# Mutating a minibinder against a thioredoxin domain

The target is a thioredoxin domain-containing protein from Sphingobacteriaceae. The site covers the Trp-Cys-Gly-Pro-Cys motif typical of this fold, along with neighbouring loops, helical residues and part of a strand.

Target sequence: MKKLLLIPVMIWGTIVTESQIDSAAYEPNNLTIEKPPVKIESITFIENTYSIALKKAKAEHKYLFVDAYATWCGPCRQLKNTTFKDSKTADYFNKNFVNLSVDMEKGEGVGLASKWEVQEYPTLLILDDNGKVLFRSIGYLDARQLMAFGKKAFNSVLK

Starting binder, 65 residues: MIKYDFKFFSKKGNLYFAYKDPEGDFDVFRYDPEKPMDGLPNGALRPKDLKTKKEVIEFVERREQ

The two are predicted to dock like this:
Amino acid sequence: MKKLLLIPVMIWGTIVTESQIDSAAYEPNNLTIEKPPVKIESITFIENTYSIALKKAKAEHKYLFVDAYATWCGPCRQLKNTTFKDSKTADYFNKNFVNLSVDMEKGEGVGLASKWEVQEYPTLLILDDNGKVLFRSIGYLDARQLMAFGKKAFNSVLK
Amino acid sequence: MIKYDFKFFSKKGNLYFAYKDPEGDFDVFRYDPEKPMDGLPNGALRPKDLKTKKEVIEFVERREQ
């Protein structure tokens, strides 16, 4: 992992670390609250199993939404930590797509990267239920942009 | 403090930063000025064993159109 250590740390200067502003903000007496789990609404992905995602898409008559990523990719992590956790976006994608996330550098992802012609991370795809690429968006999208991308699958059909 | 080896604008207006690792391959990051991310890149090129500035630029221009 020699490349990842040097690149992310040096280029950006500030990485989310556990020691942000005030590591003395520890409060032992105030952490007794048994809160119910915070409801986190995010896009639900099938991980690294294209055949299962495609079979589900056929059965449910849905398109696939694909997140093609690599683990060392900073914008990929940003996408997973922000955009995919927007509740409005998650509701839309979970309702309208079978969502697949694939590491393009491991397992079946290596062959899929060639098949889908993925040359940059992240690459976001919409496939039909036969696996044909219908739409492609390259790079990070915020929640508004991802919503617009997802709606292309249905705007094209209507007009 | 790691410095980039070179940067360039593609014909479509994307900004690319490249730096060479110890094995001689370039790592390349794309910045779209129309979709800024507070200094974060929009994407990272899939590794392609790009060894020279010319190879990086040619690869970028081919894939952009």

All structures here come from a model, and all effects on binding are predicted from those structures, with nothing measured. Each mutant is compared with the template, the best design up to that point. Mutations are always in the binder, and residues numbered above 65 belong to the target.

## L40I+G43F

What happens when the binder's loop residue Leu40, which rests on the target's Gln78, becomes isoleucine, and strand residue Gly43, which grazes Pro75, Glu120 and Tyr121, becomes phenylalanine?

Computed binding goes down sharply. The model finds no reliable placement for this mutant, so there are no new contacts to explain the fall.

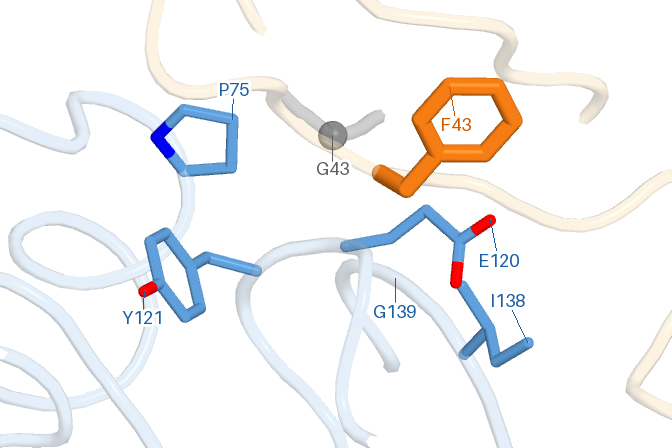
G43F beside target Pro75, Glu120 and Tyr121, with the old side chain gray, the new one orange and target residues blue, as in all close-ups. Only one of the repeated predictions is pictured each time, with dashes for its possible hydrogen bonds; a bond that most other predictions lack is treated as absent in the text.

## L40E+G43Y

What if Leu40, against Gln78, takes a negative charge, while the lightly contacting Gly43 becomes tyrosine?

Again computed binding goes down a long way. Tyr43 lies against the target's Glu120, Ile138 and Gly139, but Glu40 has no stable partner. The binder shifts, gaining contacts at Trp72 and Pro75 while losing its Arg30 salt bridge to Glu120 and its Pro41 contact with Pro75. The rearrangement may cost more than it returns.

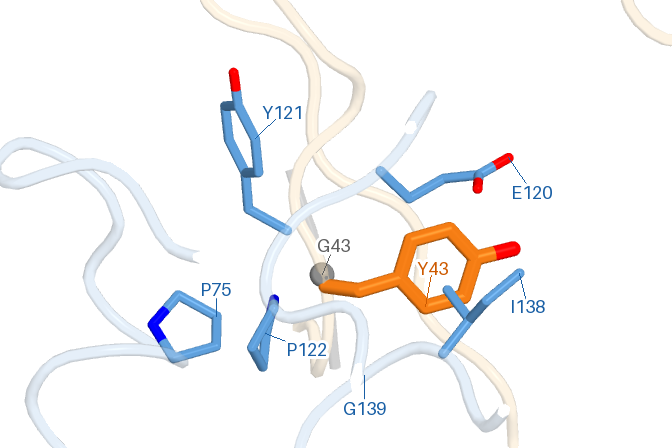
G43Y near target Glu120, Ile138 and Gly139.

## G43Y+A44G+T52S

How does tyrosine at Gly43 fare alongside glycine at Ala44 and serine at Thr52? Ala44 touches the target's Trp72 and forms a backbone hydrogen bond with Tyr121, while loop residue Thr52 has no regular contact.

Computed binding goes down steeply, and the pose is uncertain. Glycine may loosen the strand that pairs with the target, though the three mutations cannot be separated.

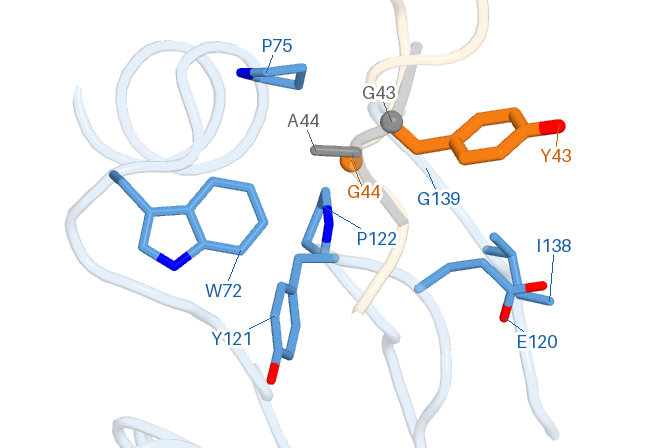
A44G and G43Y with target Trp72, Pro75, Glu120 and Tyr121.

## D38E+L40F

What comes of lengthening Asp38, a loop residue with no lasting target contact, and replacing Leu40, on Gln78, with an aromatic ring?

The result is a large step down in computed binding. No dependable complex emerges, leaving the cause open.

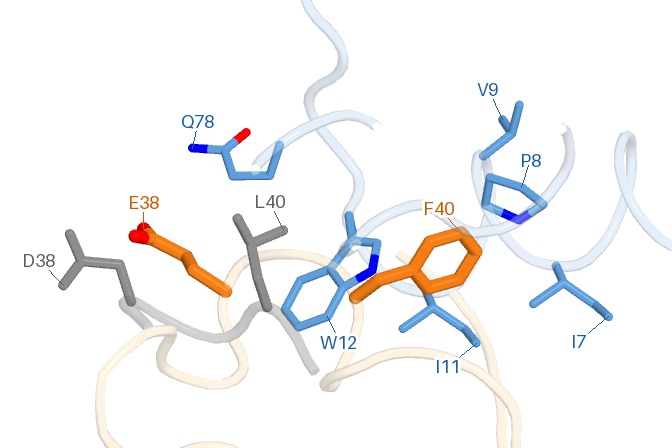
L40F and D38E laid onto the template's pose, with target Ile11, Trp12 and Gln78.

## P41V+G43L

What do branched hydrophobic side chains do in place of Pro41, which sits on the target's Pro75, and Gly43, which only brushes the site?

They send computed binding far down, with no convincing pose. Proline may help shape this binder loop, but that is only an inference. The starting design remains the template.

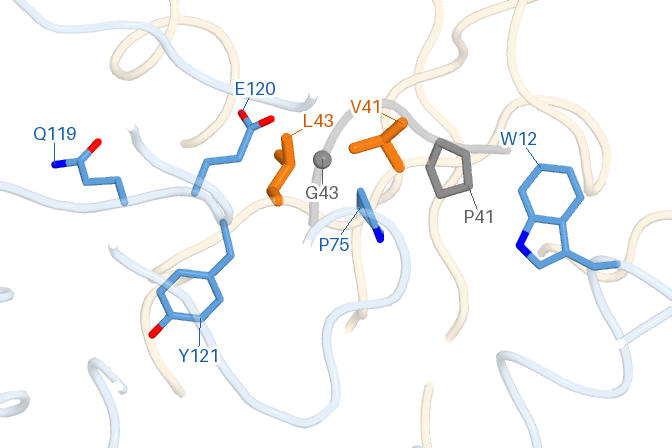
P41V and G43L laid onto the template's pose, with target Pro75, Glu120 and Tyr121.

## P36K+P47S

What follows from replacing two loop prolines, Pro36, which has no consistent target contact, and Pro47, which leans on Trp72?

Computed binding goes up, and this mutant becomes the template. Neither Lys36 nor Ser47 holds onto the target. Instead the binder shifts, bringing its Asp27 onto Trp72 and its Phe29 onto Pro75, which Pro41 leaves. Freer loops may let it settle better, although a similar shift accompanied the fall with L40E+G43Y.

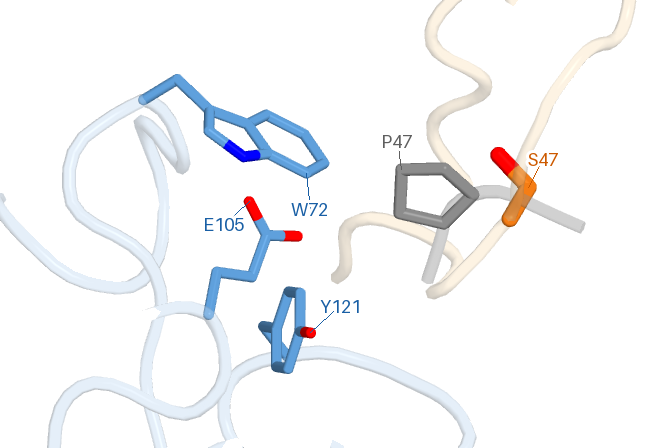
P47S near target Trp72, Glu105 and Tyr121.

## D27S+R30Y

What is the effect of removing two charges from one binder strand, at Asp27, against Trp72, and Arg30, salt-bridged to Glu120?

Computed binding goes down. Ser27 still touches Trp72, and Tyr30 contacts and hydrogen-bonds to Glu120, but the binder's Ala44 loses touch with Cys73. A neutral hydrogen bond may be a poor exchange for a positive charge near this glutamate.

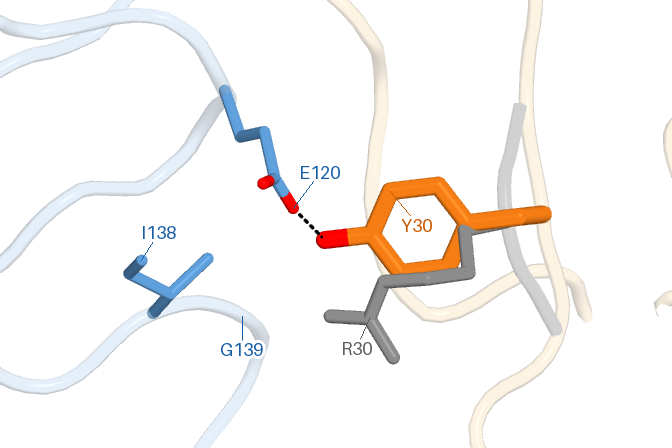
R30Y with target Glu120, Ile138 and Gly139.

## K35R+R63I

Loop residue Lys35 hydrogen-bonds to the backbone of the target's Ile138 and touches Leu141, while helix residue Arg63 pairs with Glu120. What if they become arginine and isoleucine?

Down goes computed binding. Arg35 keeps the Ile138 bond, adds one to Ser137 and lies along Gly139 and Tyr140, but Ile63 merely skims Gln119. The missing salt bridge is the likelier cause.

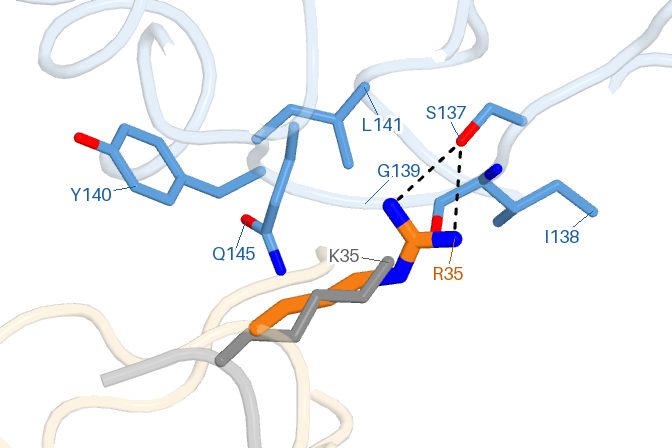
K35R beside target Ser137, Ile138, Gly139 and Tyr140.

## D27R+G43Y

What happens if Asp27, on Trp72, reverses its charge, and Gly43, still only grazing the target, becomes tyrosine?

Computed binding goes up, and both mutations enter the template. Arg27 stays on Trp72, and Tyr43 covers Glu120, Ile138 and Gly139, probably using surface that glycine left bare. The gain comes even though the binder's Arg30 and Leu45 let go of Glu120. G43Y appeared earlier in two much poorer mutants, so its value seems to depend on the surrounding sequence.

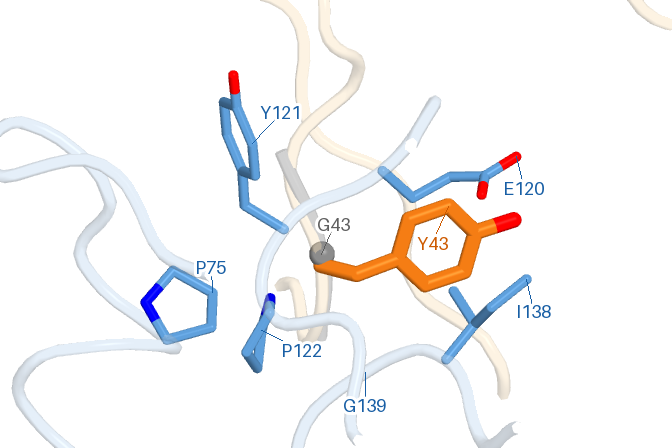
G43Y with target Pro75, Glu120, Ile138 and Gly139.

## M37A+A44G

How does the binder respond to trimming Met37, a loop residue spanning Pro75, Gln78 and Tyr140, and Ala44, which touches Trp72 and Cys73 and bonds to the Tyr121 backbone?

Its computed binding goes down. Ala37 no longer holds the target, and Gly44 retains only the backbone bond. The binder's Phe29 picks up Cys73, but this apparently cannot replace the lost nonpolar packing.

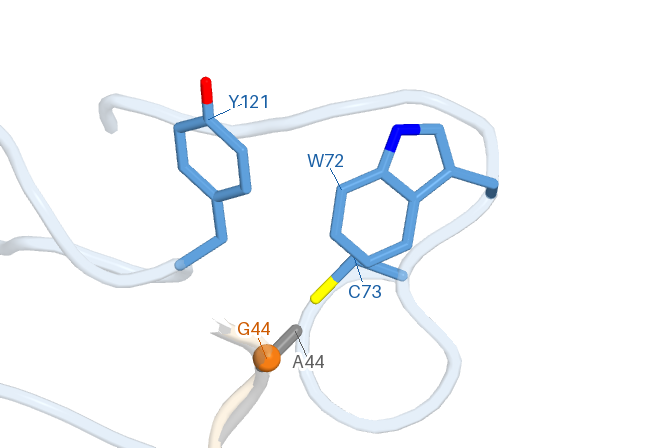
A44G beside target Trp72, Cys73 and Tyr121.

## Y4F+M37V

What if Tyr4, a loop residue with no regular target contact, loses its hydroxyl, and Met37, across Pro75, Gln78 and Tyr140, becomes valine?

With this pair, computed binding goes down. Phe4 stays uninvolved, and Val37 reaches only Tyr140. Taken with the alanine mutant, this suggests that position 37 needs length as well as hydrophobicity.

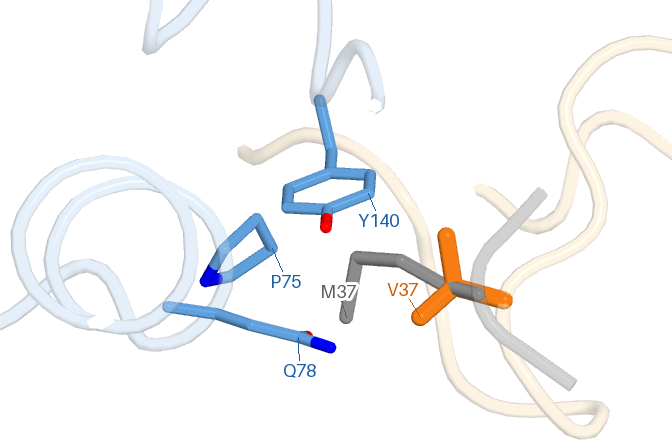
M37V with target Pro75, Gln78 and Tyr140.

## F17M+L40E+N42P

What comes of changing strand residue Phe17 and loop residue Leu40, neither now in steady contact, together with Asn42, whose backbone hydrogen-bonds to Tyr140?

Computed binding goes up, making this mutant the template. Met17 and Glu40 have no stable target partners, while Pro42 keeps the backbone bond, necessarily through its carbonyl. Elsewhere in the binder, Arg30 regains its Glu120 salt bridge, Leu45 returns to Glu120 as Tyr43 leaves it, and Lys35 bonds to the Tyr140 backbone. Proline may stiffen the loop in a useful shape, but no mutation here is tested alone.

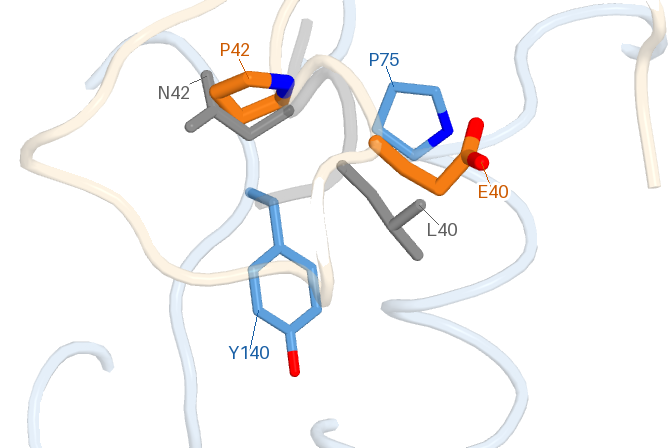
N42P and L40E near target Pro75 and Tyr140.

## A44I+R63Q

Ala44 now nestles against Trp72, Cys73 and Tyr121, and Arg63 links to Glu120 and the Gln119 backbone. What happens when the first grows and the second turns neutral?

Computed binding goes down heavily. Ile44 keeps the Tyr121 backbone bond, but its packing moves to Trp72 and Pro75, both of which the binder's Phe29 loses. Gln63 hardly reaches Gln119, and the Arg30 salt bridge disappears too. Crowding at position 44 and lost charge pairing could both contribute.

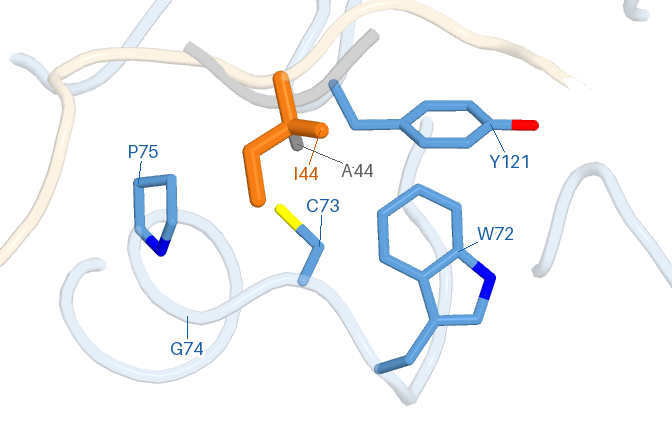
A44I among target Trp72, Cys73, Pro75 and Tyr121.

## R30E+R63L

What if the two arginines paired with the target's Glu120, Arg30 and Arg63, become glutamate and leucine?

The mutant's computed binding goes down drastically, and the model cannot place it with confidence. Removing both positive partners and putting an acid near Glu120 plausibly turns attraction into repulsion.

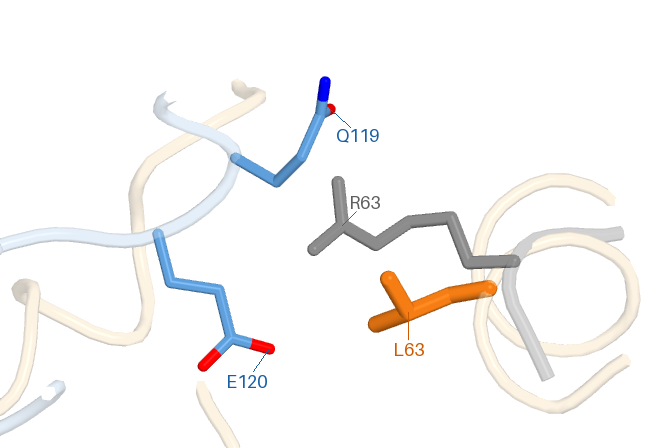
R63L laid onto the template's pose, with target Gln119 and Glu120.

## R27V+P42L

How do valine and leucine fare in place of Arg27, on Trp72, and Pro42, bonded to the Tyr140 backbone?

Computed binding goes down by a wide margin. Val27 still meets Trp72, but Leu42 loses the backbone bond and only brushes Pro75, Gly139 and Tyr140. The binder's Lys35 also releases Tyr140, Phe29 leaves Pro75, and the Arg30 salt bridge breaks. Since asparagine and proline both supported the bond at position 42, leucine may be disturbing the loop's shape.

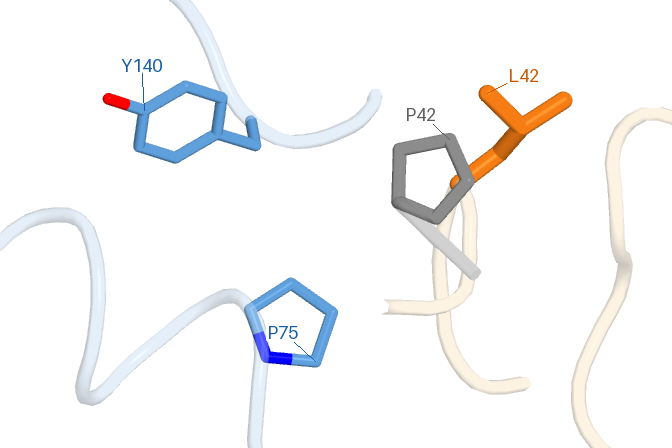
P42L beside target Pro75 and Tyr140.

## R27G+Y43K+R63K

What results from glycine at Arg27, which contacts Trp72, plus lysines at Tyr43, on Ile138 and Gly139, and Arg63, tied to Gln119 and Glu120?

Computed binding goes a long way down, with no trustworthy pose. Three contact points change at once, so this mutant cannot show whether lysine alone would serve at position 63.

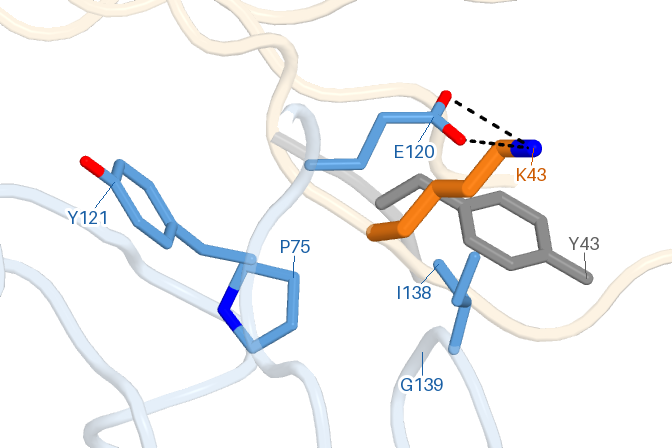
Y43K with target Glu120, Ile138 and Gly139.

## Y19F+R63D

What if strand residue Tyr19, at the fringe of Trp72, loses its hydroxyl, and Arg63, the partner of Gln119 and Glu120, becomes acidic?

Here computed binding goes down. Phe19 remains just as peripheral, while Asp63 has no lasting contact, as expected of an acid near Glu120. The binder also loses the Arg30 salt bridge, the Lys35 bond to Tyr140 and the Ala44 contact with Cys73. The charge reversal is the more probable cause.

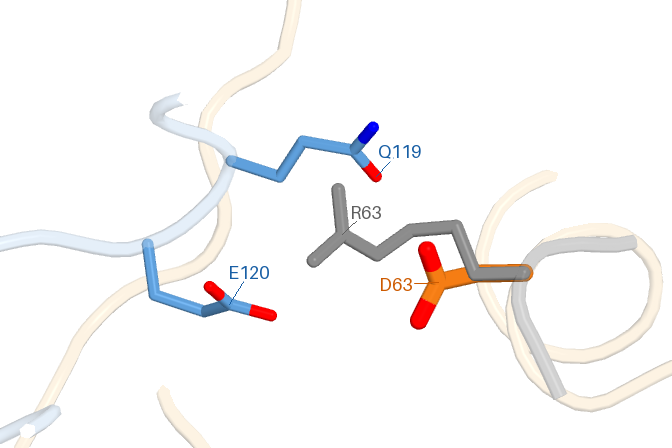
R63D near target Gln119 and Glu120.

## R30Q+P41D

What follows when Arg30, paired with Glu120, turns neutral, and Pro41, now only just reaching Pro75, becomes aspartate?

Computed binding goes down greatly. Gln30 finds no stable partner. Asp41 presses on Pro75, while the binder's Phe29 and Met37 lose that residue and Met37 also leaves Gln78. A charged group may be displacing better nonpolar contacts, on top of the lost salt bridge.

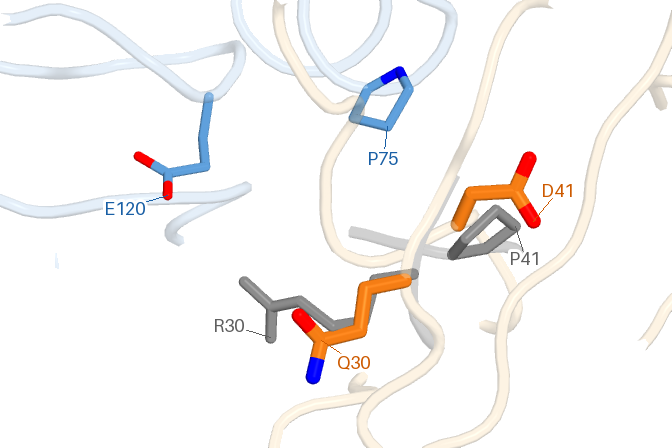
P41D and R30Q with target Pro75 and Glu120.

## F29R+R46K

Strand residue Phe29 covers Trp72 and Pro75, and loop residue Arg46 lies along Ala113, Gln119 and Tyr121. What do arginine and lysine do in their places?

They bring computed binding down substantially. Arg29 keeps only Pro75, and Lys46 loses Ala113 while preserving the backbone bond to Gln119. The binder's Arg30, Lys35 and Ala44 also give up links to Glu120, Tyr140 and Cys73, respectively. An aromatic ring probably suits the nonpolar Trp72 and Pro75 patch better than a charge does.

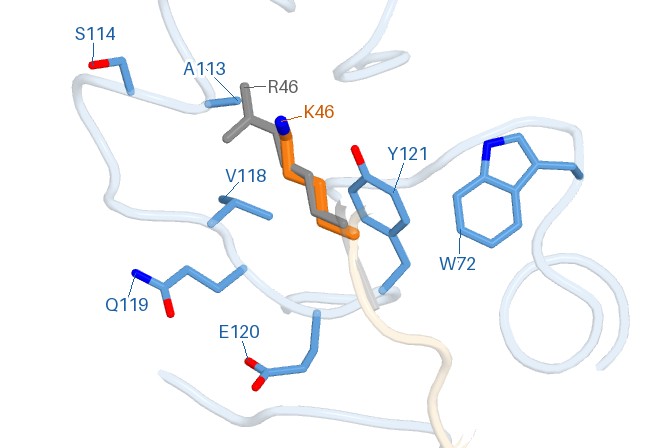
R46K with target Ala113, Gln119 and Tyr121.

## The final design

The best design is the template carrying P36K+P47S, D27R+G43Y and F17M+L40E+N42P. Its computed binding is far above that of the starting binder, and its interface is predicted with confidence.

Final sequence: MIKYDFKFFSKKGNLYMAYKDPEGDFRVFRYDPEKKMDGEPPYALRSKDLKTKKEVIEFVERREQ

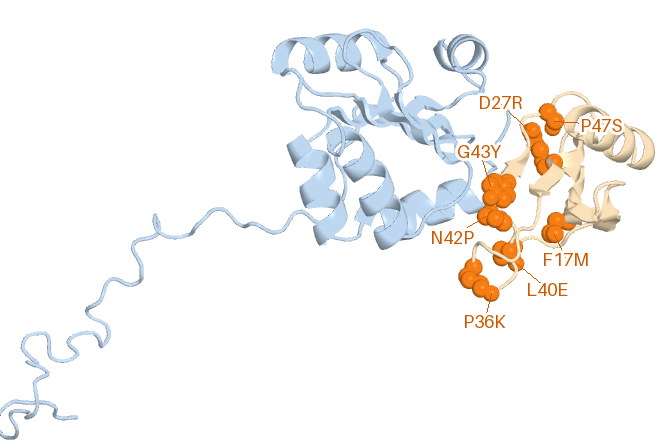
The whole final complex, with the target pale blue, the binder pale orange and side chains that differ from the start as orange spheres.

## What does this target want from a binder?

The predictions favor a binder that pairs its backbone with the target's loops: position 42 with Tyr140, 44 with Tyr121 and 46 with Gln119. Proline or asparagine supports the bond at 42, alanine fits at 44 better than the mutants with glycine or isoleucine, and arginine at 46 extends to Ala113. Lys35 adds a further bond to the Tyr140 backbone.

Around these bonds, they favor nonpolar cover. The binder's Phe29 lies over Trp72 and Pro75, Arg27 joins it on Trp72, and the long Met37 spans Pro75, Gln78 and Tyr140. Tyr43 rests on Ile138 and Gly139, although it accompanies a gain in only one of the backgrounds tried. Near the target's Glu120, where Leu45 packs, the preference is for arginines at 30 and 63, since every mutant replacing either has lower computed binding.

The predictions weigh against neutral or acidic residues at those two positions, a short side chain at 37, leucine at 42, and charges at 29 or 41. Every mutant combines mutations, so these preferences are inferences, firmest where several mutants agree.